Side-chain swaps in a minibinder against a hemerythrin-like protein

The target is a hemerythrin-like domain-containing protein from Caulobacteraceae, possibly a single domain of it. The site is a helical surface where glycine, alanine, valine and leucine lie among histidines and charged residues.

Target sequence: MDVRILKTQHGRIIRLASALGGTAAIMKTSDDAIRAREVMRALNTALTEHLAIEDGELYPVLMRSQDHSVRDLAQHYVEDMGALSGVWAHYFEEWSQARILTDRERFAAVTKGLIGALAHRVAREEDTLYPTMEAADALAVVPKRDGRPTS

Starting binder, 67 residues: QYSRKNLEKAVKLFAKILGKEDKANDEYIENNVMVFSAKDDEYLILFLKAWGLSDEQVEEIMKVLKQ

Here is the predicted structure of the unmutated complex.
Amino acid sequence: MDVRILKTQHGRIIRLASALGGTAAIMKTSDDAIRAREVMRALNTALTEHLAIEDGELYPVLMRSQDHSVRDLAQHYVEDMGALSGVWAHYFEEWSQARILTDRERFAAVTKGLIGALAHRVAREEDTLYPTMEAADALAVVPKRDGRPTS
Amino acid sequence: QYSRKNLEKAVKLFAKILGKEDKANDEYIENNVMVFSAKDDEYLILFLKAWGLSDEQVEEIMKVLKQ
């Protein structure tokens, strides 16, 4: 699994999240709400595609690791991803264009919180999850003789 | 519905868990009080787990809300 593709997707996700956050923070007109929904739809597509790749390619490799700590890490990340997906689904369904216009202050607050959670998740994936995946690939491709006992 | 006092305590605990106590100014607290009270407990639990909090940490925050 080449995590560079996943990191490229993160770049687009963060740019869309930043655009959404900016629009939500200065929401004034119906055009702003239309723009927010356009960004939300684009972000929904980007997140769905990204998570499908992680579910289909990244997590299966980590879950097959002989290292119990790697499997536990992967399981924790899968559970957190499920929670984030749930929050996003509720957010995407609740905040129609009309709803945004009638409750701009709450929309701005909830959007900031969700974008924060998303940015935090992206950072954890790049700092911890993806390096763990790269190490797992290196062991699978090139056998290493290190002298430790194996079962 | 949780009291404002308990919501603020829960948000401060959330910030502490994330190592963001230095960023927990009045604006941060107001914003996250709105997030914590946005929907029901099920939504809030998902939101906290989305931030990577452990089950124990989520439970601790929920106990503070219910004081």

All structures and binding outcomes here are predictions about the interface, and none has been checked by experiment.

The starting design is the current lead. Its helix 2 sets N31 and M34 around target A109, and its loop residue K39 hydrogen bonds to target H90. Its helix 3 presents Y43, L46, F47, A50 and W51.

The first mutant combines E30→K, N31→Q and D40→P, and computed binding goes down sharply. Of the three original residues, only N31 has a steady target contact. No reliable complex emerges, so the damage cannot be traced to one swap.

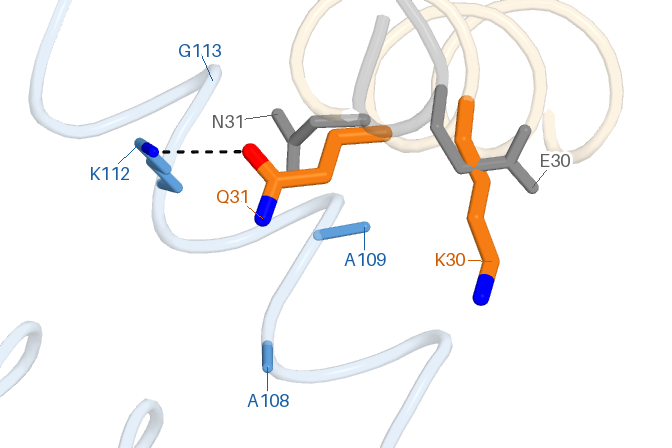
N31→Q and E30→K near target A109 and K112, with old side chains gray, new ones orange and target residues blue. In every panel, a dashed line is a polar contact in that particular model; the discussion ignores those that don't recur across predictions.

With N31→Q, K39→Y and Y43→I, predicted binding is stronger. Q31 hydrogen bonds to the backbone of target A109 and reaches target K112. Y39 trades the bond to target H90 for packing against target V110, while I43 keeps target H90 but leaves V87. Binder A38 also gains contact with target R106. The longer amide and the new aromatic packing may both help, though neither is tested alone. All three swaps carry forward into the current lead.

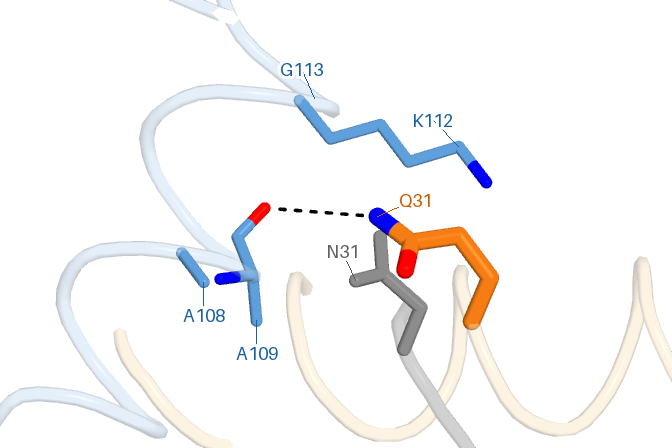
N31→Q beside target A109 and K112.

F47→D, in helix 3, is computed to be highly unfavorable. The phenylalanine covers target V87 and G113, whereas the mutant cannot be placed with confidence. A carboxylate probably pays heavily for leaving water to face this nonpolar patch.

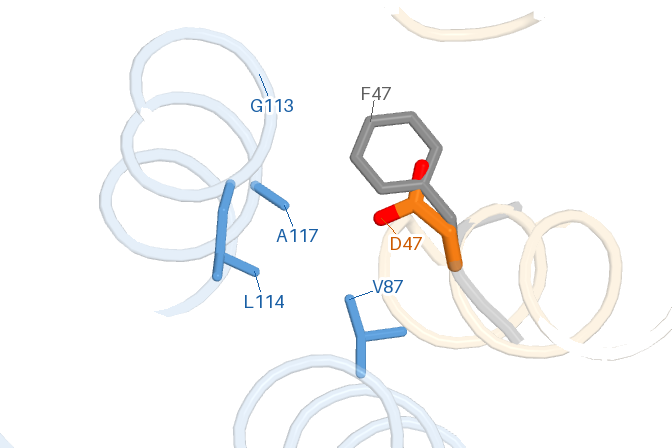
F47→D laid onto the earlier pose, with target V87, G113, L114 and A117.

Under Y39→H, L46→M and A50→Y, the modelled interface deteriorates badly. In the current lead, Y39 meets target V110, and L46 and A50 gather around target A83. Tyrosine may be too large for the alanine's space, but there is no dependable structure to confirm it.

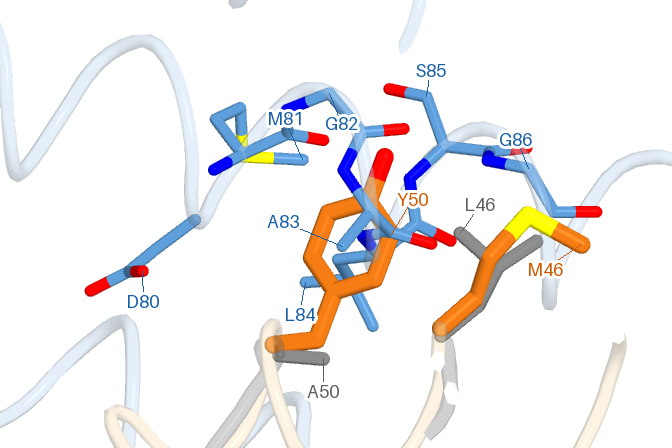
A50→Y and L46→M laid onto the earlier pose, near target A83, L84 and G86.

I43→T makes predicted binding weaker. Isoleucine rests against target H90, while threonine only grazes target H90 and V87, and binder M34 loses target E105. The smaller, more polar side chain seems to offer too little packing surface.

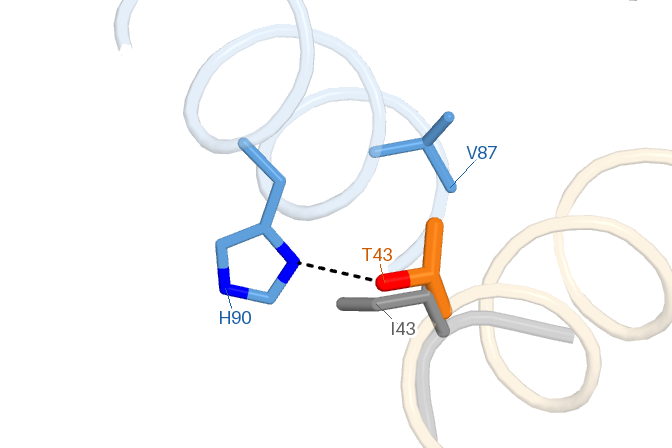
I43→T opposite target V87 and H90.

Next come Y39→Q, I43→Q and V64→T, and computed binding goes far down. Q43 adds a hydrogen bond to target H90, but Q39 hardly reaches target V110. Binder Q31 shifts its hydrogen bond from the target's A109 backbone to K112. Position 64, in helix 4, has no lasting contact either way. The new polar bonds apparently fail to repay what is lost.

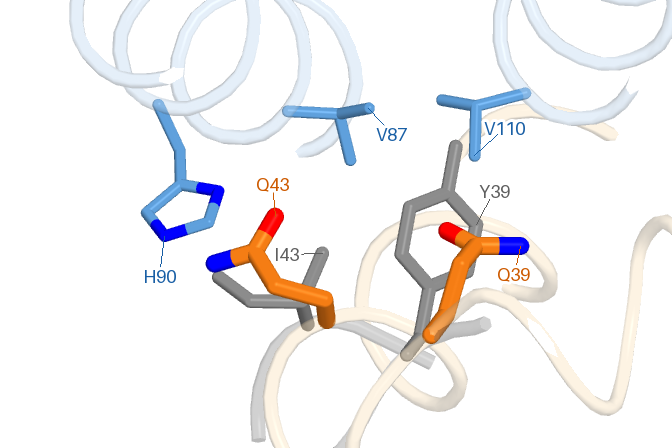
I43→Q and Y39→Q with target V87, H90 and V110.

For V35→D, A38→S and L46→E, predicted binding is much weaker. Beforehand, V35 skims target A109 and G113, A38 meets target R106, and L46 covers target A83 and G86. Afterward no convincing binding mode remains, plausibly because two acids now face uncharged surface.

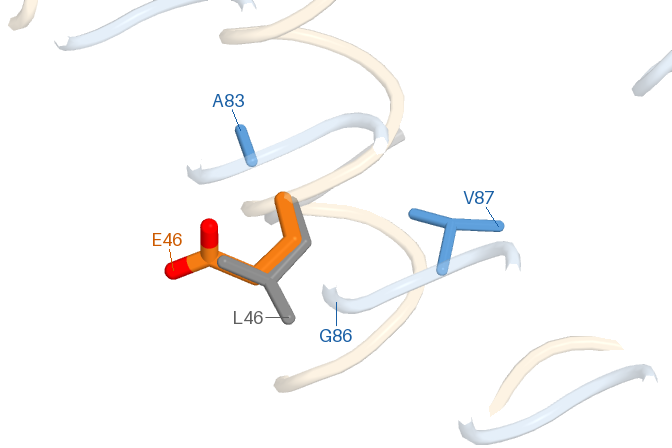
L46→E laid onto the earlier pose, by target A83, G86 and V87.

The loop swap Y39→D is computed to be strongly unfavorable. Aspartate leaves target V110 and hydrogen bonds to target H90. Two other hydrogen bonds vanish, from binder Q31 to target A109 and from the binder's W51 backbone to target H120. This suggests that the tyrosine helps seat the whole binder.

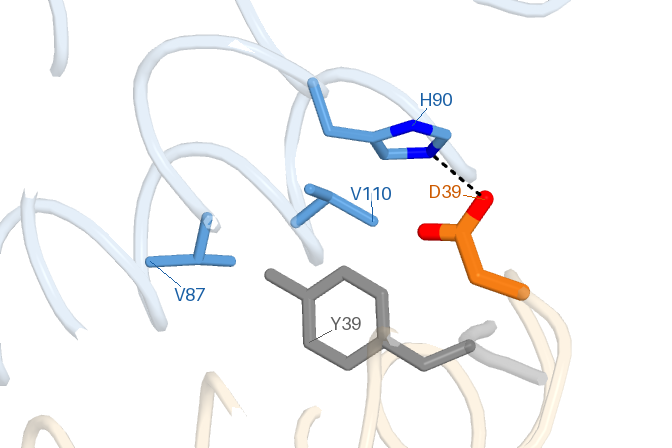
Y39→D among target V87, H90 and V110.

When V35→P, I43→L and G52→F come together, the modelled interface deteriorates severely. F52, in the loop after helix 3, spreads over target H76, Y77, D80, R121 and R124, and L43 meets target V87 and H90. Yet binder Q31 loses its hydrogen bond and its contact with target K112, and M34 leaves target E105. P35 lies against target A109 but may distort helix 2, although the swaps cannot be separated.

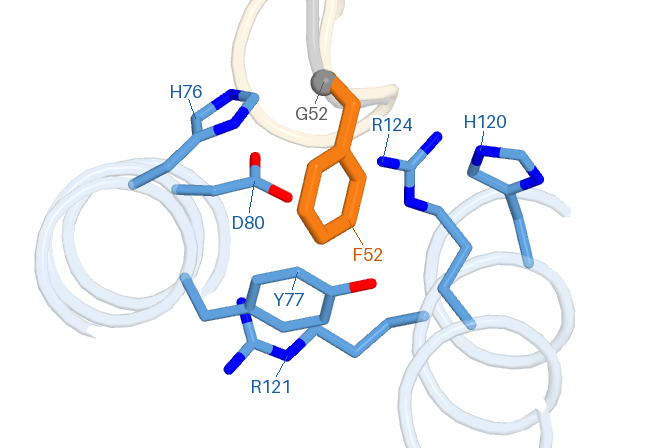
G52→F with target H76, Y77, D80, R121 and R124.

Q31→T, Y39→E and A50→V send computed binding steeply down. The original residues engage target A109 and K112, V110, and A83 and L84, respectively, and the mutant has no trustworthy placement. An acid at 39 echoes the aspartate mutant, but the shorter threonine or bulkier valine could also contribute.

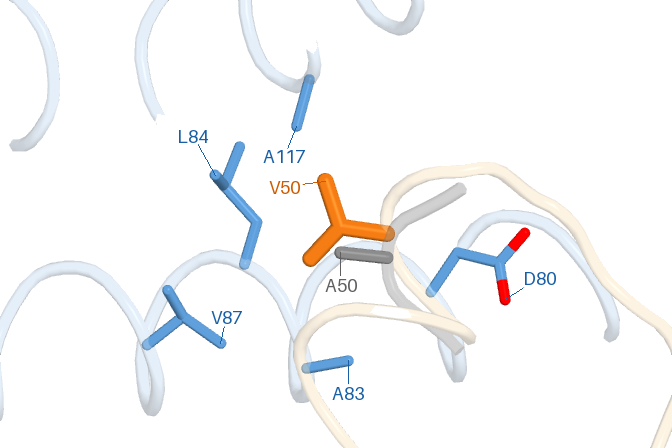
A50→V near target A83, L84 and V87.

With L46→F alone, predicted binding is far weaker. Leucine fits against target A83 and G86, whereas phenylalanine merely brushes target A83 and V87. Both are hydrophobic, so shape is the likely difference, with the rigid ring settling poorly on this stretch of helix.

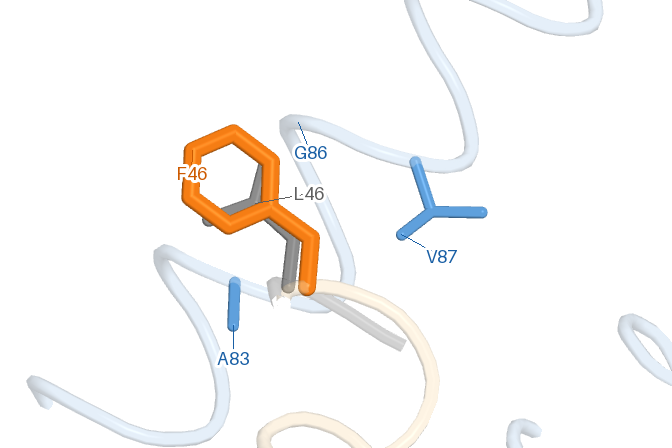
L46→F facing target A83, G86 and V87.

W51→F leaves computed binding about the same. Either ring lies over target G116, A117 and H120, and the backbone hydrogen bond to H120 persists. A single ring appears sufficient here. The current lead keeps W51.

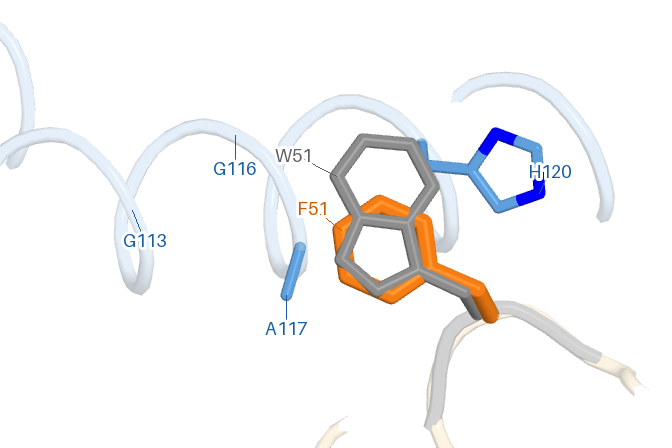
W51→F over target G116, A117 and H120.

After L46→H, the modelled interface deteriorates. Histidine retains target A83 but not G86, while binder A50 loses target A83 and M34 loses target E105. As with phenylalanine, a flat ring seems a poorer match than branched leucine.

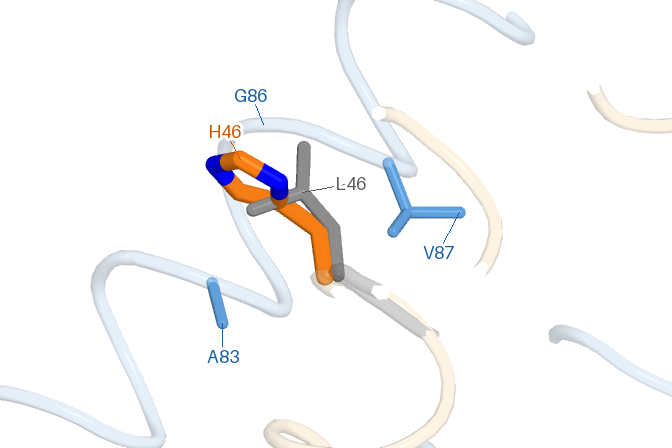
L46→H beside target A83, G86 and V87.

The helix 3 combination I43→R, F47→L and A50→E is computed to be very unfavorable. The original side chains cover target H90, V87, G113, A83 and L84, and the mutant yields no credible complex. Adding two charges to this face while removing a ring probably disrupts its hydrophobic packing.

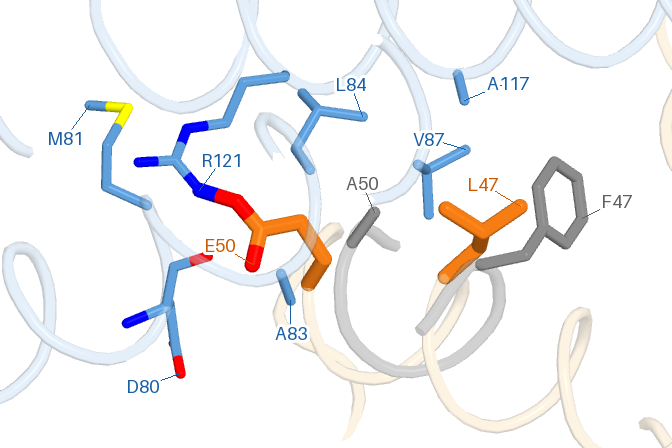
A50→E and F47→L with target A83, L84, V87 and A117.

V35→H, in helix 2, takes computed binding down a long way. Valine only skims target A109 and G113, while histidine presses against both and against target V110. The added contacts do not explain the result, though burying a polar ring may be costly.

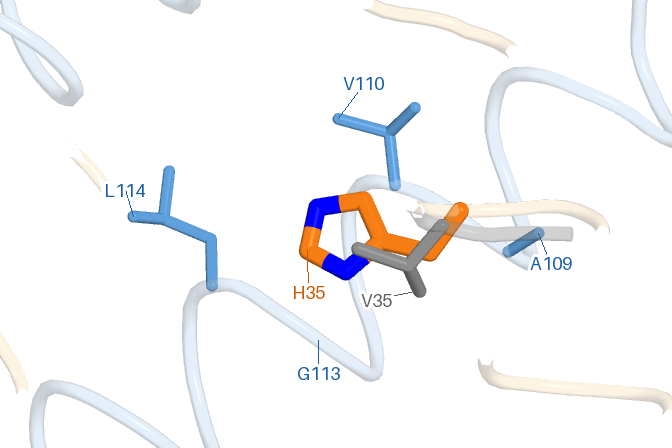
V35→H near target A109, V110 and G113.

The mutant carrying V35→I, I43→L and G52→D has much weaker predicted binding. I35 meets target A109, K112 and G113, and L43 keeps target H90. D52 forms a salt bridge with target R124 and a hydrogen bond with target H76, but sits near the like charge of target D80. Binder Q31 again loses its bond to target A109, and M34 its contact with target E105. Those losses and the repulsion may outweigh the gains.

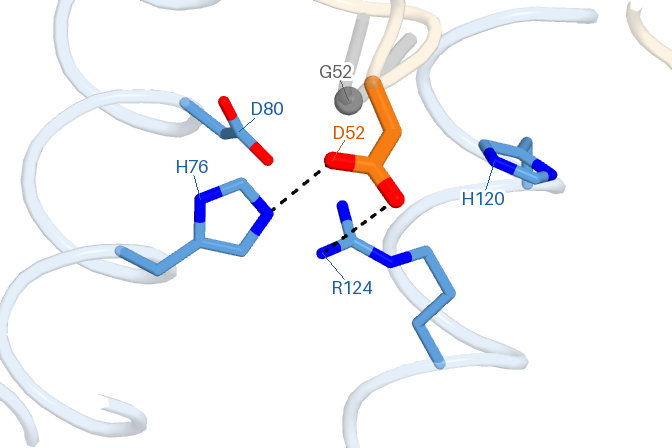
G52→D among target H76, D80, H120 and R124.

With F47→Y, the modelled interface improves. The ring still covers target V87 and G113, and the residue now also hydrogen bonds to the G113 backbone. Glycine leaves its main chain accessible, which likely lets the hydroxyl find a partner without sacrificing packing. The swap joins the current lead.

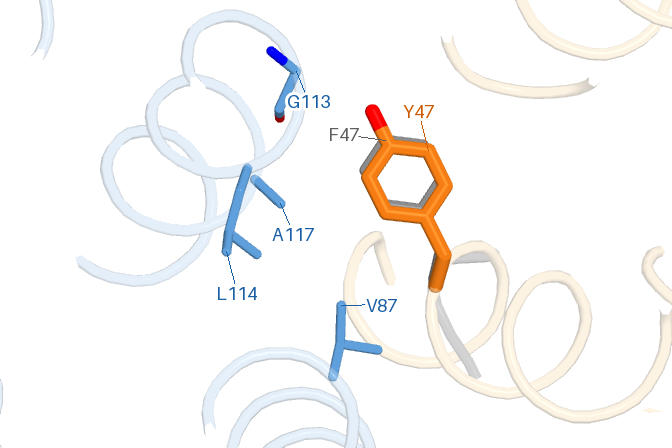
F47→Y with target V87, G113, L114 and A117.

The best design overall carries N31→Q, K39→Y, Y43→I and F47→Y. Its interface is modelled with confidence, and its predicted binding is far stronger than that of the start.

Final sequence: QYSRKNLEKAVKLFAKILGKEDKANDEYIEQNVMVFSAYDDEILILYLKAWGLSDEQVEEIMKVLKQ

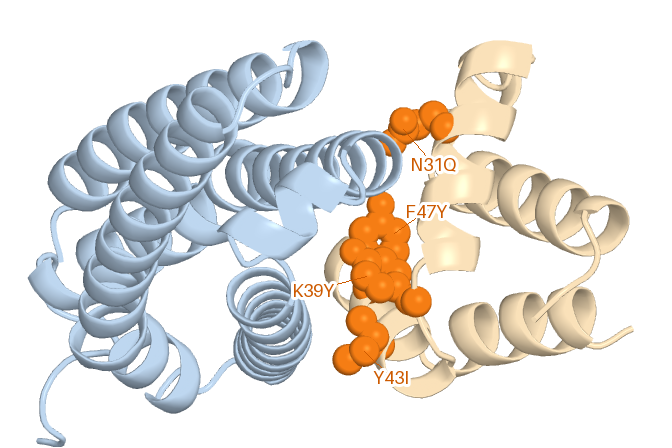
The whole final complex, with the target pale blue, the binder pale orange and side chains that differ from the start as orange spheres.

Against this target, the predictions favor an uncharged, closely fitted helix 3. That means isoleucine at 43 against target H90, leucine at 46 on target A83 and G86, and tyrosine at 47 over target V87 and G113. Position 51 takes tryptophan or phenylalanine across target G116, A117 and H120. Small alanine appears to suit position 50, although its replacements occur only alongside other swaps.

Outside that helix, they favor tyrosine at 39 on target V110 and glutamine at 31 reaching the target's A109 backbone, supported by binder M34 and A38. Both Q31 and Y47 pair packing with a hydrogen bond to the target's main chain.

The predictions argue against acids at 39 and 47, threonine at 43, rings at 46 and histidine at 35. Extra contacts are no guarantee either: the mutants that add them at 35 or 52 all have weaker computed binding, often with helix 2 losing contacts it already had.